The starting design is an antibody Fv that sits against a largely helical patch of the chemotaxis protein CheX. Every structure and outcome here is computed, and nothing is measured.

Target sequence: MTDDTASFELPKIMKVDDCETLHGFLAGAQGKHIAFDCSAVERLSGLSAQILVMAAGVWRGQSLDVTFGSPSDGFAQSVTMLGLNDLLFPDQVTA

Starting design: VH: QVQLVQSGAEVKKPGASVKVSCKAFGYTFLDYFIHWVRQAPGQGLEWVGWIANFFGFTNYAQKFQGRVTMTRDTSISTAYMELSRLRSDDTAVYYCARQHVNEPYLDIWGQGTMVTVSS VL: DIQMTQSPSSVSASVGDRVTIACRASESDIKALNWYQQRPGKAPQLLIYAVSSLQSGVPSRFSGSGSGTDFTLTINSLQPEDFATYYCQQRKKPPYTFGGGTKLEIK

Here is the predicted structure of the unmutated complex.
């Protein structure tokens, strides 16, 4: 029996194979909270960011948590440049 | 104009399968779930399941698990529900309805598809 | 599964009346509860989401309230177009069950 949270470490830069791996992880993590480890990220592409935004939406729309932990400078900069802070970090917007 | 348009009425015999389509117009299909909800004649609404259009993930009510399959074709913004091993108590109007991934409610519904199962 | 019990199952009322429809959940901590209106022969339409928020285009004579297990839909000053069946739906966990419906008929 697994715990209620599934974890996934984001790579420095997500390539096509990484996106397929992430999709498989998400399929297996249905019904669980998700904790992404963002510490290794150098840059998010628009496609990579779209996948993360949609994962957050689909999970949070089911009352499941999605967290983006230990954000590297590269992760944080990419999210800001893409205008995605509100979507990925909704708790920080309300403060 | 935002709408969901469903395929036409079906008459089936017990044991057969039915596949109902739900085509989306006027919005970004990938941003939504499609839910399927049925209503037997003179009865209330019964939730069947959903499909998350972006990923293709599904969630089915336990009573339909093993008999229902929900799919979508993102290139034509269309969701499908297939129900197999039909029996007379599957006779109902089947609705599709959309939910934005961030909002837990069904704001736009299709017109419904009557499925009649009779000998 | 969460059972949603609506009462009454039907009600007769006149134009101008105030009607209250109740919805009770078998589990507590329902924070997302929706109300739908279904006119005869038509698909359901969203009225209220998140317990008390009116959907765009819904008249202000409709209101929702409640918490925990007990929720109500109130219609102030009934109009002819309000004679329909009303369903609550819980969004706490799948299956996202509906109440049995309350049919509102003209007296």
């Amino acid at each position: 029996m697994t715990d209620d949270t599934a974890s996934f470490e984001l790579p420095k830069i997500m390539k096509v194979d990484d996106c397929e791996t992430l999709h498989g992880f998400l399929a297996g993590a249905q019904g669980k909270h998700i904790a992404f480890d963002c510490s290794a990220v150098e840059r998010l592409s628009g496609l990579s960011a779209q996948i993360l935004v949609m994962a957050a939406g689909v999970w949070r729309g089911q009352s499941l948590d999605v967290t983006f932990g230990s954000p590297s400078d590269g992760f944080a900069q990419s999210v800001t440049m893409l205008g995605l802070n509100d979507l990925l970090f909704p708790d920080q917007v309300t403060a | 104009q935002v709408q969901l348009v469903q395929s036409g009425a079906e008459v089936k015999k017990p044991g057969a399968s039915v596949k109902v389509s739900c085509k989306a117009f006027g919005y970004t299909f990938l941003d939504y779930f499609i839910h399927w909800v049925r209503q037997a004649p003179g009865q209330g609404l019964e939730w069947v399941g959903w499909i998350a259009n972006f990923f293709g993930f599904t969630n089915y009510a336990q009573k339909f698990q093993g008999r229902v399959t929900m799919t979508r074709d993102t290139s034509i913004s269309t969701a499908y529900m297939e129900l197999s091993r039909l029996r007379s108590d599957d006779t109902a109007v089947y609705y599709c309805a959309r939910q934005h991934v961030n909002e837990p409610y069904l704001d736009i519904w299709g017109q419904g598809t009557m499925v009649t199962v009779s000998s | 599964d969460i059972q949603m019990t609506q009462s009454p199952s039907s009600v007769s009322a006149s134009v101008g009346d105030r009607v209250t429809i109740a919805c009770r959940a078998s589990e507590s901590d329902i924070k997302a509860l929706n109300w739908y209106q279904q006119r005869p022969g038509k698909a359901p339409q969203l009225l209220i989401y998140a317990v008390s928020s009116l959907q765009s285009g819904v008249p202000s004579r409709f209101s929702g309230s409640g918490s925990g297990t007990d929720f109500t839909l109130t219609i102030n000053s009934l109009q002819p177009e309000d004679f329909a069946t009303y369903y609550c739906q819980q969004r706490k966990k799948p299956p996202y069950t509906f109440g049995g419906g309350t049919k509102l008929e003209i007296k």

Numbering runs sequentially along each chain, without an antibody scheme. The CDR-H2 loop supplies most of the contact: heavy-chain F54 lies against target Q50, I51 and M54, while heavy-chain F55 and F57 share target L26. Heavy-chain F33, A52, F55 and V101 gather around target V58, and heavy-chain W50 meets target Q62. Each step mutates the parent sequence, meaning the best design so far.

Q: Heavy-chain F57 rests against target H23, L26, A27, Q30 and W59. The claim is that F57M makes a better predicted binder. Agree or disagree?

A: Disagree; it is predicted to bind worse. Methionine keeps only target L26 and W59, although heavy-chain T58 gains a backbone hydrogen bond to target Q30. A flexible chain probably covers this surface less well than a flat ring.

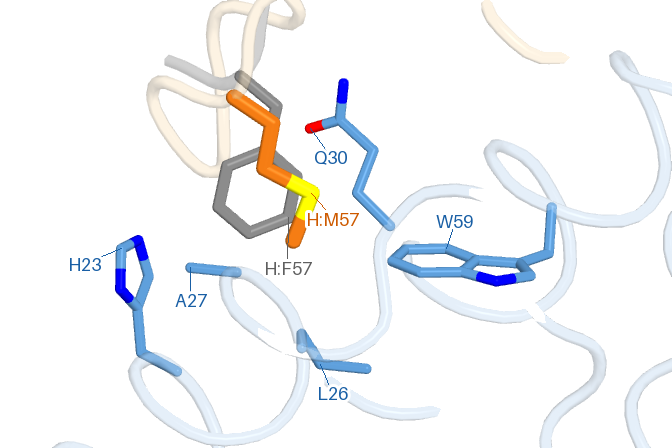
Heavy-chain F57M, with the old side chain in gray, the new in orange, and target H23, L26, A27, Q30 and W59 in blue. In every panel, a dashed line is a polar contact in that particular model; the text goes by what most predictions agree on, which may be fewer bonds.

Q: Heavy-chain L30 grazes target M54, and heavy-chain P104 grazes target G61. Is L30H with P104R a gain or a loss?

A: A predicted gain, and the pair enters the parent sequence. H30 brushes target Q50 and M54, while R104 hydrogen-bonds to the backbone of target R60. Arginine's reach may help, but neither mutation can take the credit alone.

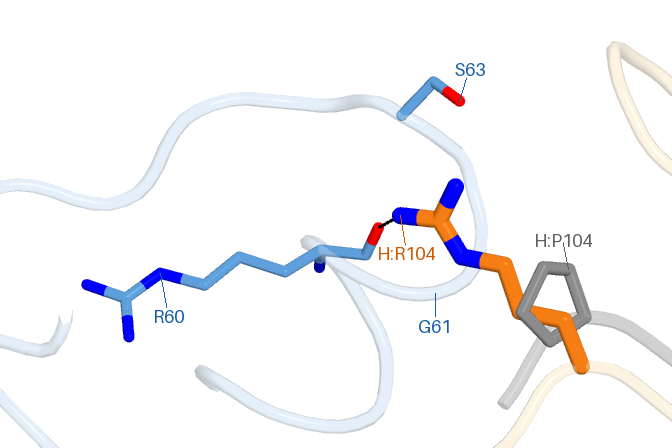
Heavy-chain P104R beside target R60, G61 and S63.

Q: What is the verdict on heavy-chain F57Y, which adds a hydroxyl to the ring touching target H23, L26, A27, Q30 and W59?

A: Strongly detrimental in the prediction. Tyrosine hydrogen-bonds to the backbone of target A27 but loses target H23. Accommodating the hydroxyl may pull the ring out of its preferred position.

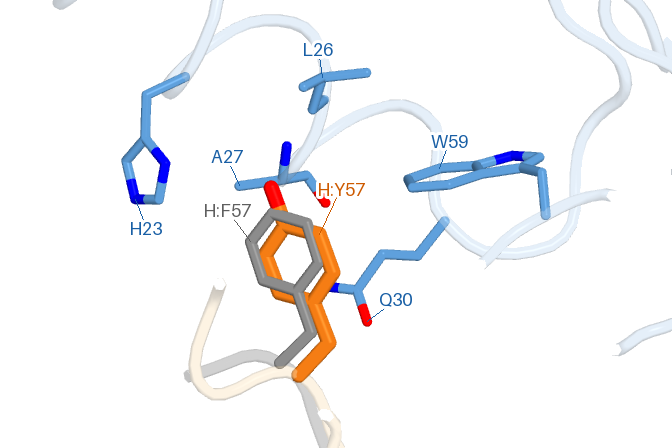
Heavy-chain F57Y with target H23, L26, A27, Q30 and W59.

Q: Heavy-chain F55 nestles among target H23, L26, M54, A55 and V58, and heavy-chain V101 meets target M54 and G57. Is F55V with V101M bad news?

A: Yes, predicted binding is far worse. The variant cannot be placed reliably, so its contacts are unknown. Losing the large ring is a plausible cause, though the methionine could contribute.

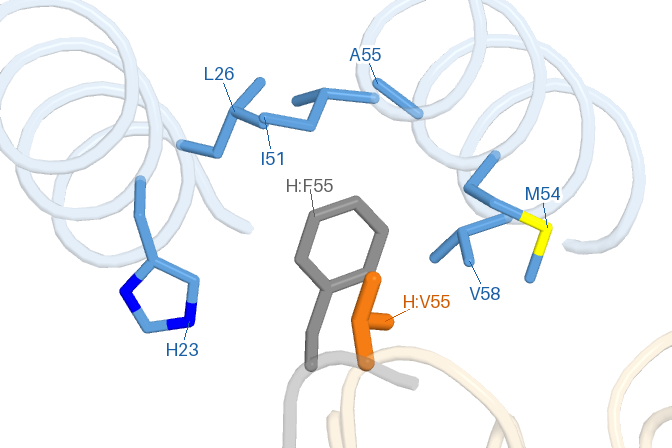
Heavy-chain F55V among target H23, L26, I51, M54, A55 and V58.

Q: Does heavy-chain F55D, which replaces that same ring between target L26 and V58, gain or lose predicted affinity?

A: It loses a great deal of predicted affinity, and no trustworthy pose emerges. Aspartate is short and charged, probably a poor match for such greasy surroundings.

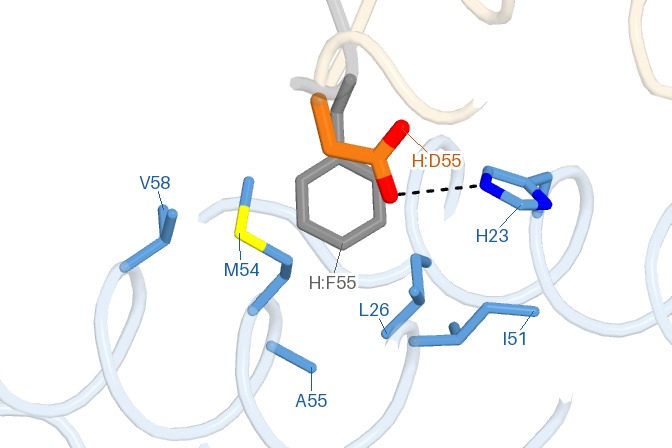
Heavy-chain F55D among target H23, L26, I51, M54, A55 and V58.

Q: Heavy-chain F33 leans on target V58. Does F33S sacrifice modelled binding strength?

A: Yes, modelled strength falls. Serine makes no lasting contact. Heavy-chain W50 picks up target V58, but heavy-chain V101 loses target M54 and heavy-chain R104 loses its bond to target R60. The ring may therefore also support neighbouring CDR-H3.

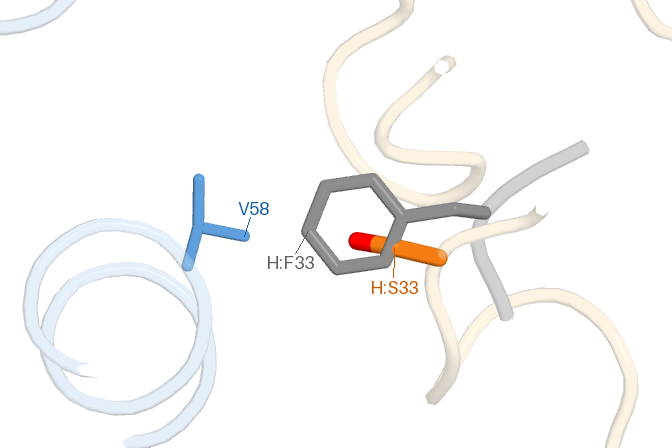
Heavy-chain F33S next to target V58.

Q: Heavy-chain F55Y retains the ring that contacts target H23, L26, M54, A55 and V58. Would you agree that it improves predicted binding?

A: No, it is predicted to bind far worse. Tyrosine keeps those contacts, hydrogen-bonds to the backbones of target I51 and A55, and bonds through its own backbone to target H23. The contacts alone don't explain the loss; perhaps burying the hydroxyl costs more than the bonds repay.

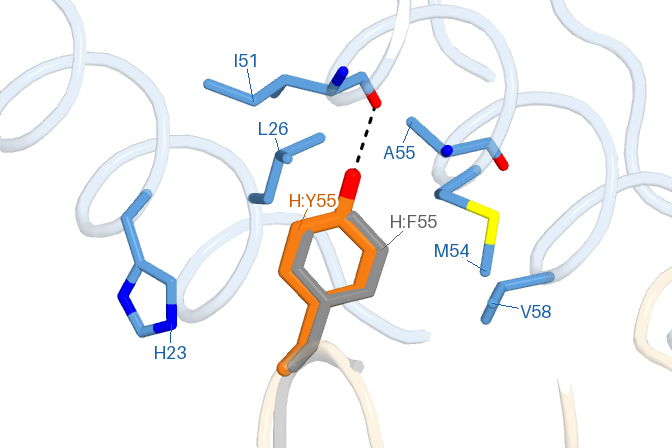
Heavy-chain F55Y among target H23, L26, I51, M54, A55 and V58.

Q: Is heavy-chain F55L a gain or a loss, with leucine replacing the ring beside target L26, M54 and V58?

A: Seemingly a large loss, with no dependable pose in the prediction. Being hydrophobic is apparently not enough, and the site likely needs phenylalanine's size and flat shape too.

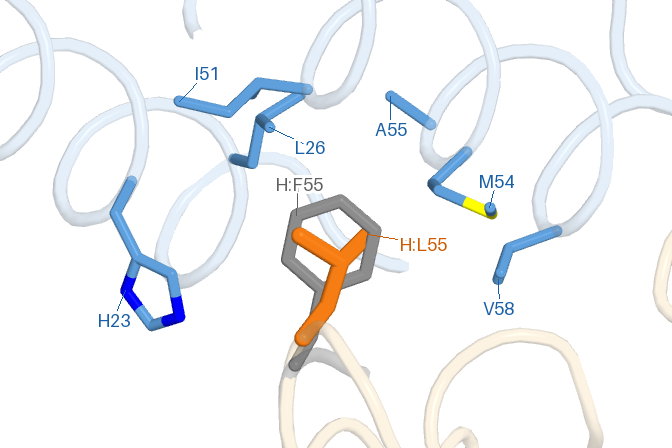
Heavy-chain F55L among target H23, L26, I51, M54, A55 and V58.

Q: Heavy-chain T58 only skims target Q30. What is the verdict on T58I?

A: Neutral, as computed, so the parent sequence keeps threonine. Isoleucine skims the same residue, suggesting that this side chain contributes little to the interface.

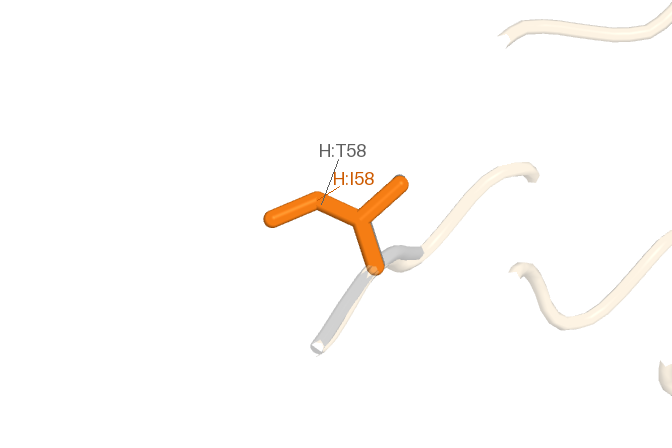
Heavy-chain T58I, with no target residue near enough to draw.

Q: Heavy-chain A52 sets its methyl group against target V58. Is A52G bad news?

A: Yes, expected binding drops sharply, and the antibody's placement becomes uncertain. Glycine may both leave a gap and loosen the loop carrying heavy-chain F54, F55 and F57.

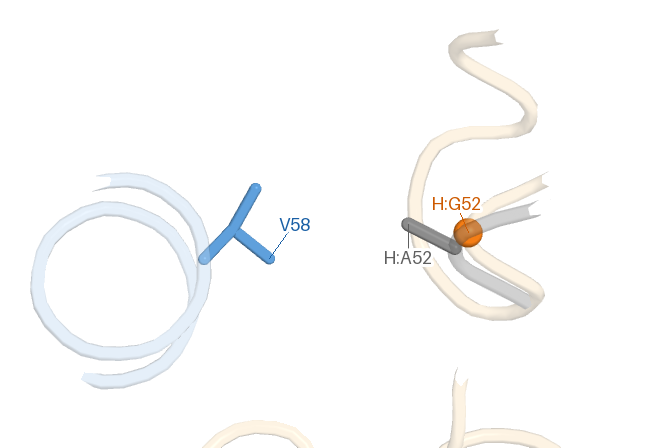
Heavy-chain A52G next to target V58.

Q: Light-chain R91 makes glancing contact with target G61. Does R91M gain or lose predicted affinity?

A: It gains predicted affinity and joins the parent sequence. Methionine touches target G61 just as lightly, but target Q62 now hydrogen-bonds with heavy-chain N59 and rests against light-chain P94. The benefit looks indirect: removing a bulky, charged group may let its neighbours settle closer.

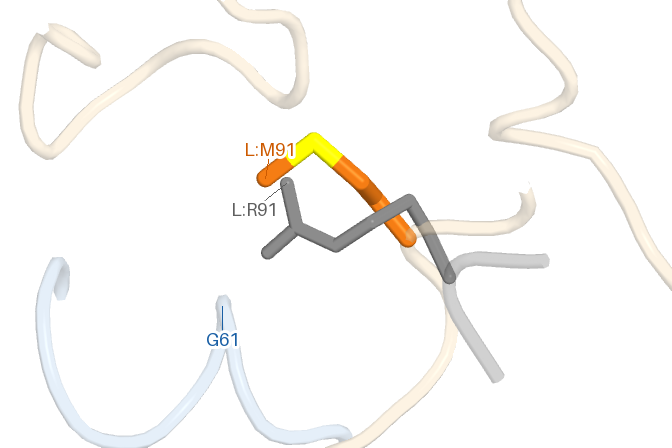
Light-chain R91M next to target G61.

Q: Heavy-chain H30 brushes target Q50 and M54, and heavy-chain V101 presses on target M54. Does H30I with V101L sacrifice computed binding strength?

A: Yes, computed strength declines. L101 spreads across target M54, G57 and V58, but I30 brushes only target M54, and heavy-chain F55 loses its backbone bond to target H23. Either mutation could be responsible.

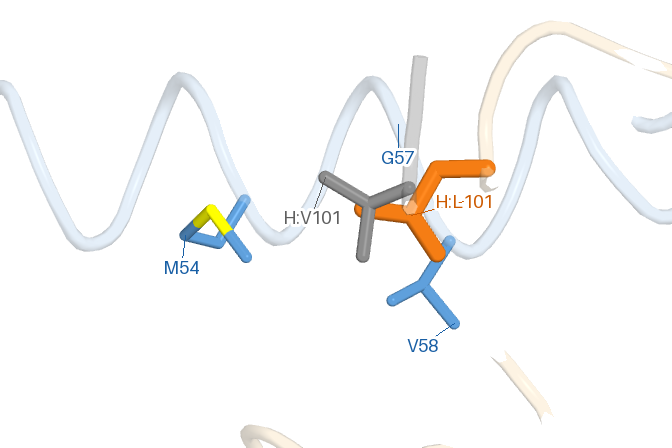
Heavy-chain V101L with target M54, G57 and V58.

Q: Heavy-chain F33 sits against target V58. Suppose someone claims that F33Y is the better predicted binder. Agree or disagree?

A: Disagree; its predicted binding is much worse. Tyrosine still contacts target V58 and adds a hydrogen bond to its backbone, while light-chain P94 loses target Q62. Together with the serine result, this suggests a need for bulk without a polar tip.

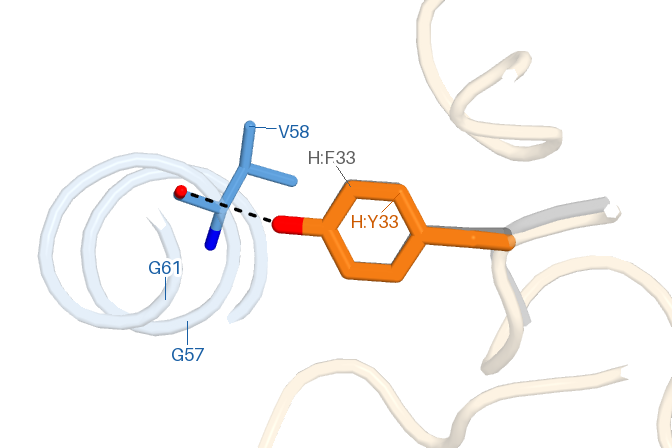
Heavy-chain F33Y with target G57, V58 and G61.

Q: Heavy-chain V101 contacts target M54. Is the slightly larger V101I a gain or a loss?

A: Seemingly a wash in the prediction, so valine stays. Isoleucine reaches target G57 and V58 as well as M54, but the added coverage apparently buys little.

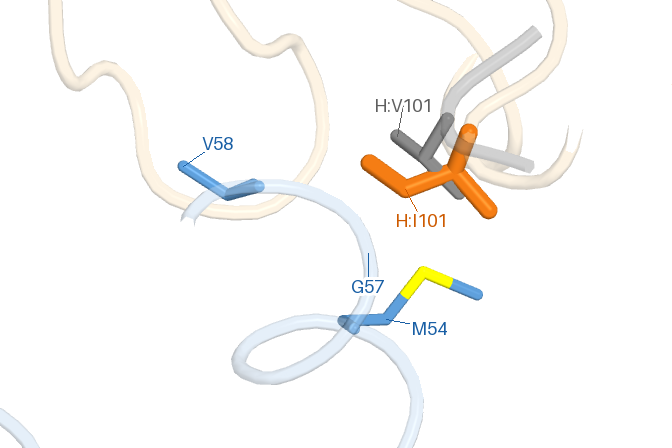
Heavy-chain V101I with target M54, G57 and V58.

Q: Heavy-chain R104 bonds to the backbone of target R60 and lies against target G61. What is the verdict on R104Q?

A: Neutral for predicted binding, and arginine stays. Glutamine merely grazes target G61, and the backbone bond from heavy-chain F55 to target H23 also disappears. Neither hydrogen bond seems essential, which cautions against using them to explain earlier steps.

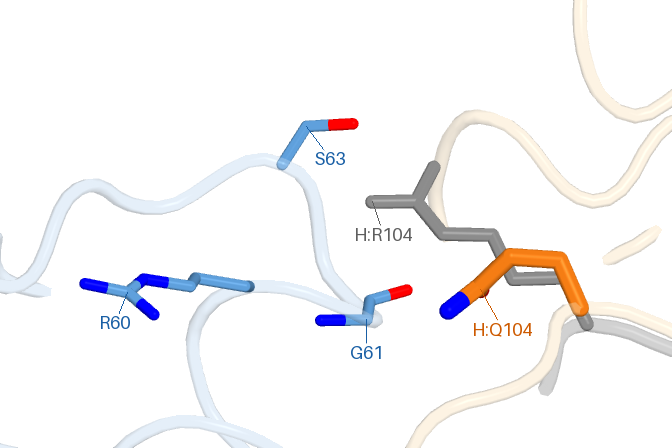
Heavy-chain R104Q beside target R60, G61 and S63.

Q: Heavy-chain F55 engages target H23, L26, M54, A55 and V58, while heavy-chain R104 meets target R60 and G61. Is F55T with R104I bad news?

A: Yes, modelled binding is far poorer, with no reliable pose to inspect. The other mutations at heavy-chain position 55 make threonine the likelier culprit, though this step doesn't isolate it.

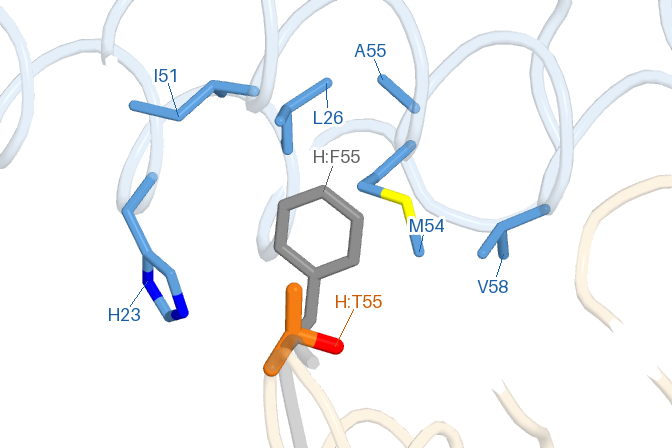
Heavy-chain F55T laid onto the earlier design's pose, with target H23, L26, I51, M54, A55 and V58.

Q: Heavy-chain H100 has no consistent contact with the target. Does H100K gain or lose predicted affinity?

A: It gains predicted affinity and is kept. Lysine has no consistent contact either, but others shift. Heavy-chain F33 reaches target Q62, heavy-chain Q99 hydrogen-bonds to the backbone of target G61, and heavy-chain V101 meets target V58. Meanwhile, target Q62 loses heavy-chain N59 and light-chain P94, and target R60 loses its bond with heavy-chain R104. The mutation may act by reshaping CDR-H3.

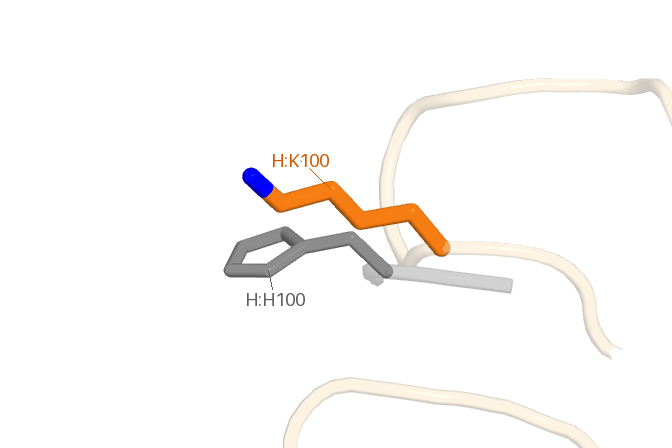
Heavy-chain H100K, with no target residue near enough to draw.

The best design of the series combines heavy-chain L30H, H100K and P104R with light-chain R91M. It is predicted to bind far better than the start, with a confidently modelled interface.

Final design: VH: QVQLVQSGAEVKKPGASVKVSCKAFGYTFHDYFIHWVRQAPGQGLEWVGWIANFFGFTNYAQKFQGRVTMTRDTSISTAYMELSRLRSDDTAVYYCARQKVNERYLDIWGQGTMVTVSS VL: DIQMTQSPSSVSASVGDRVTIACRASESDIKALNWYQQRPGKAPQLLIYAVSSLQSGVPSRFSGSGSGTDFTLTINSLQPEDFATYYCQQMKKPPYTFGGGTKLEIK

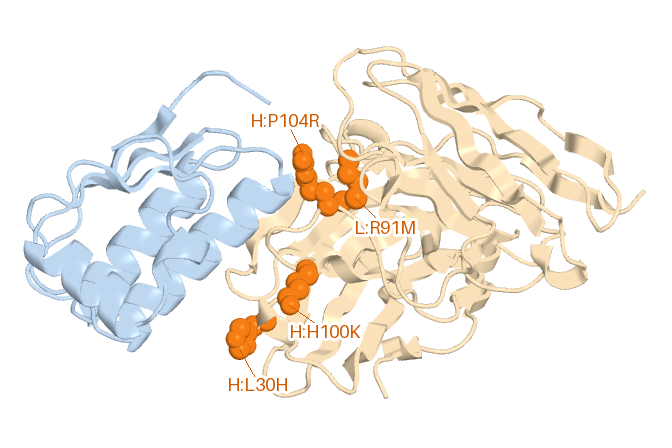
The whole final complex, with the target in pale blue, the binder in pale orange, and side chains that differ from the start as orange spheres.

For this face of CheX, the predictions favor nonpolar rings against the helical surface around target L26, M54, V58 and W59. Phenylalanine beats every alternative tried at heavy-chain positions 33, 55 and 57, and heavy-chain position 52 strongly prefers alanine to glycine. Heavy-chain W50 and F54 add aromatic contacts, though neither is varied here.

In CDR-H3, heavy-chain position 101 accepts valine or isoleucine, and position 104 accepts arginine or glutamine. In the final model this loop also supplies hydrogen bonds, from heavy-chain Q99 and N102 to the backbones of target G61 and G57, and from heavy-chain R104 to target S63. Methionine at light-chain 91 and lysine at heavy-chain 100 are favored despite little or no direct contact.

The predictions argue against shrinking the phenylalanines at heavy-chain 33, 55 and 57 or turning them into tyrosines, even when that adds a hydrogen bond. They favor preserving this core and varying the residues at its edge.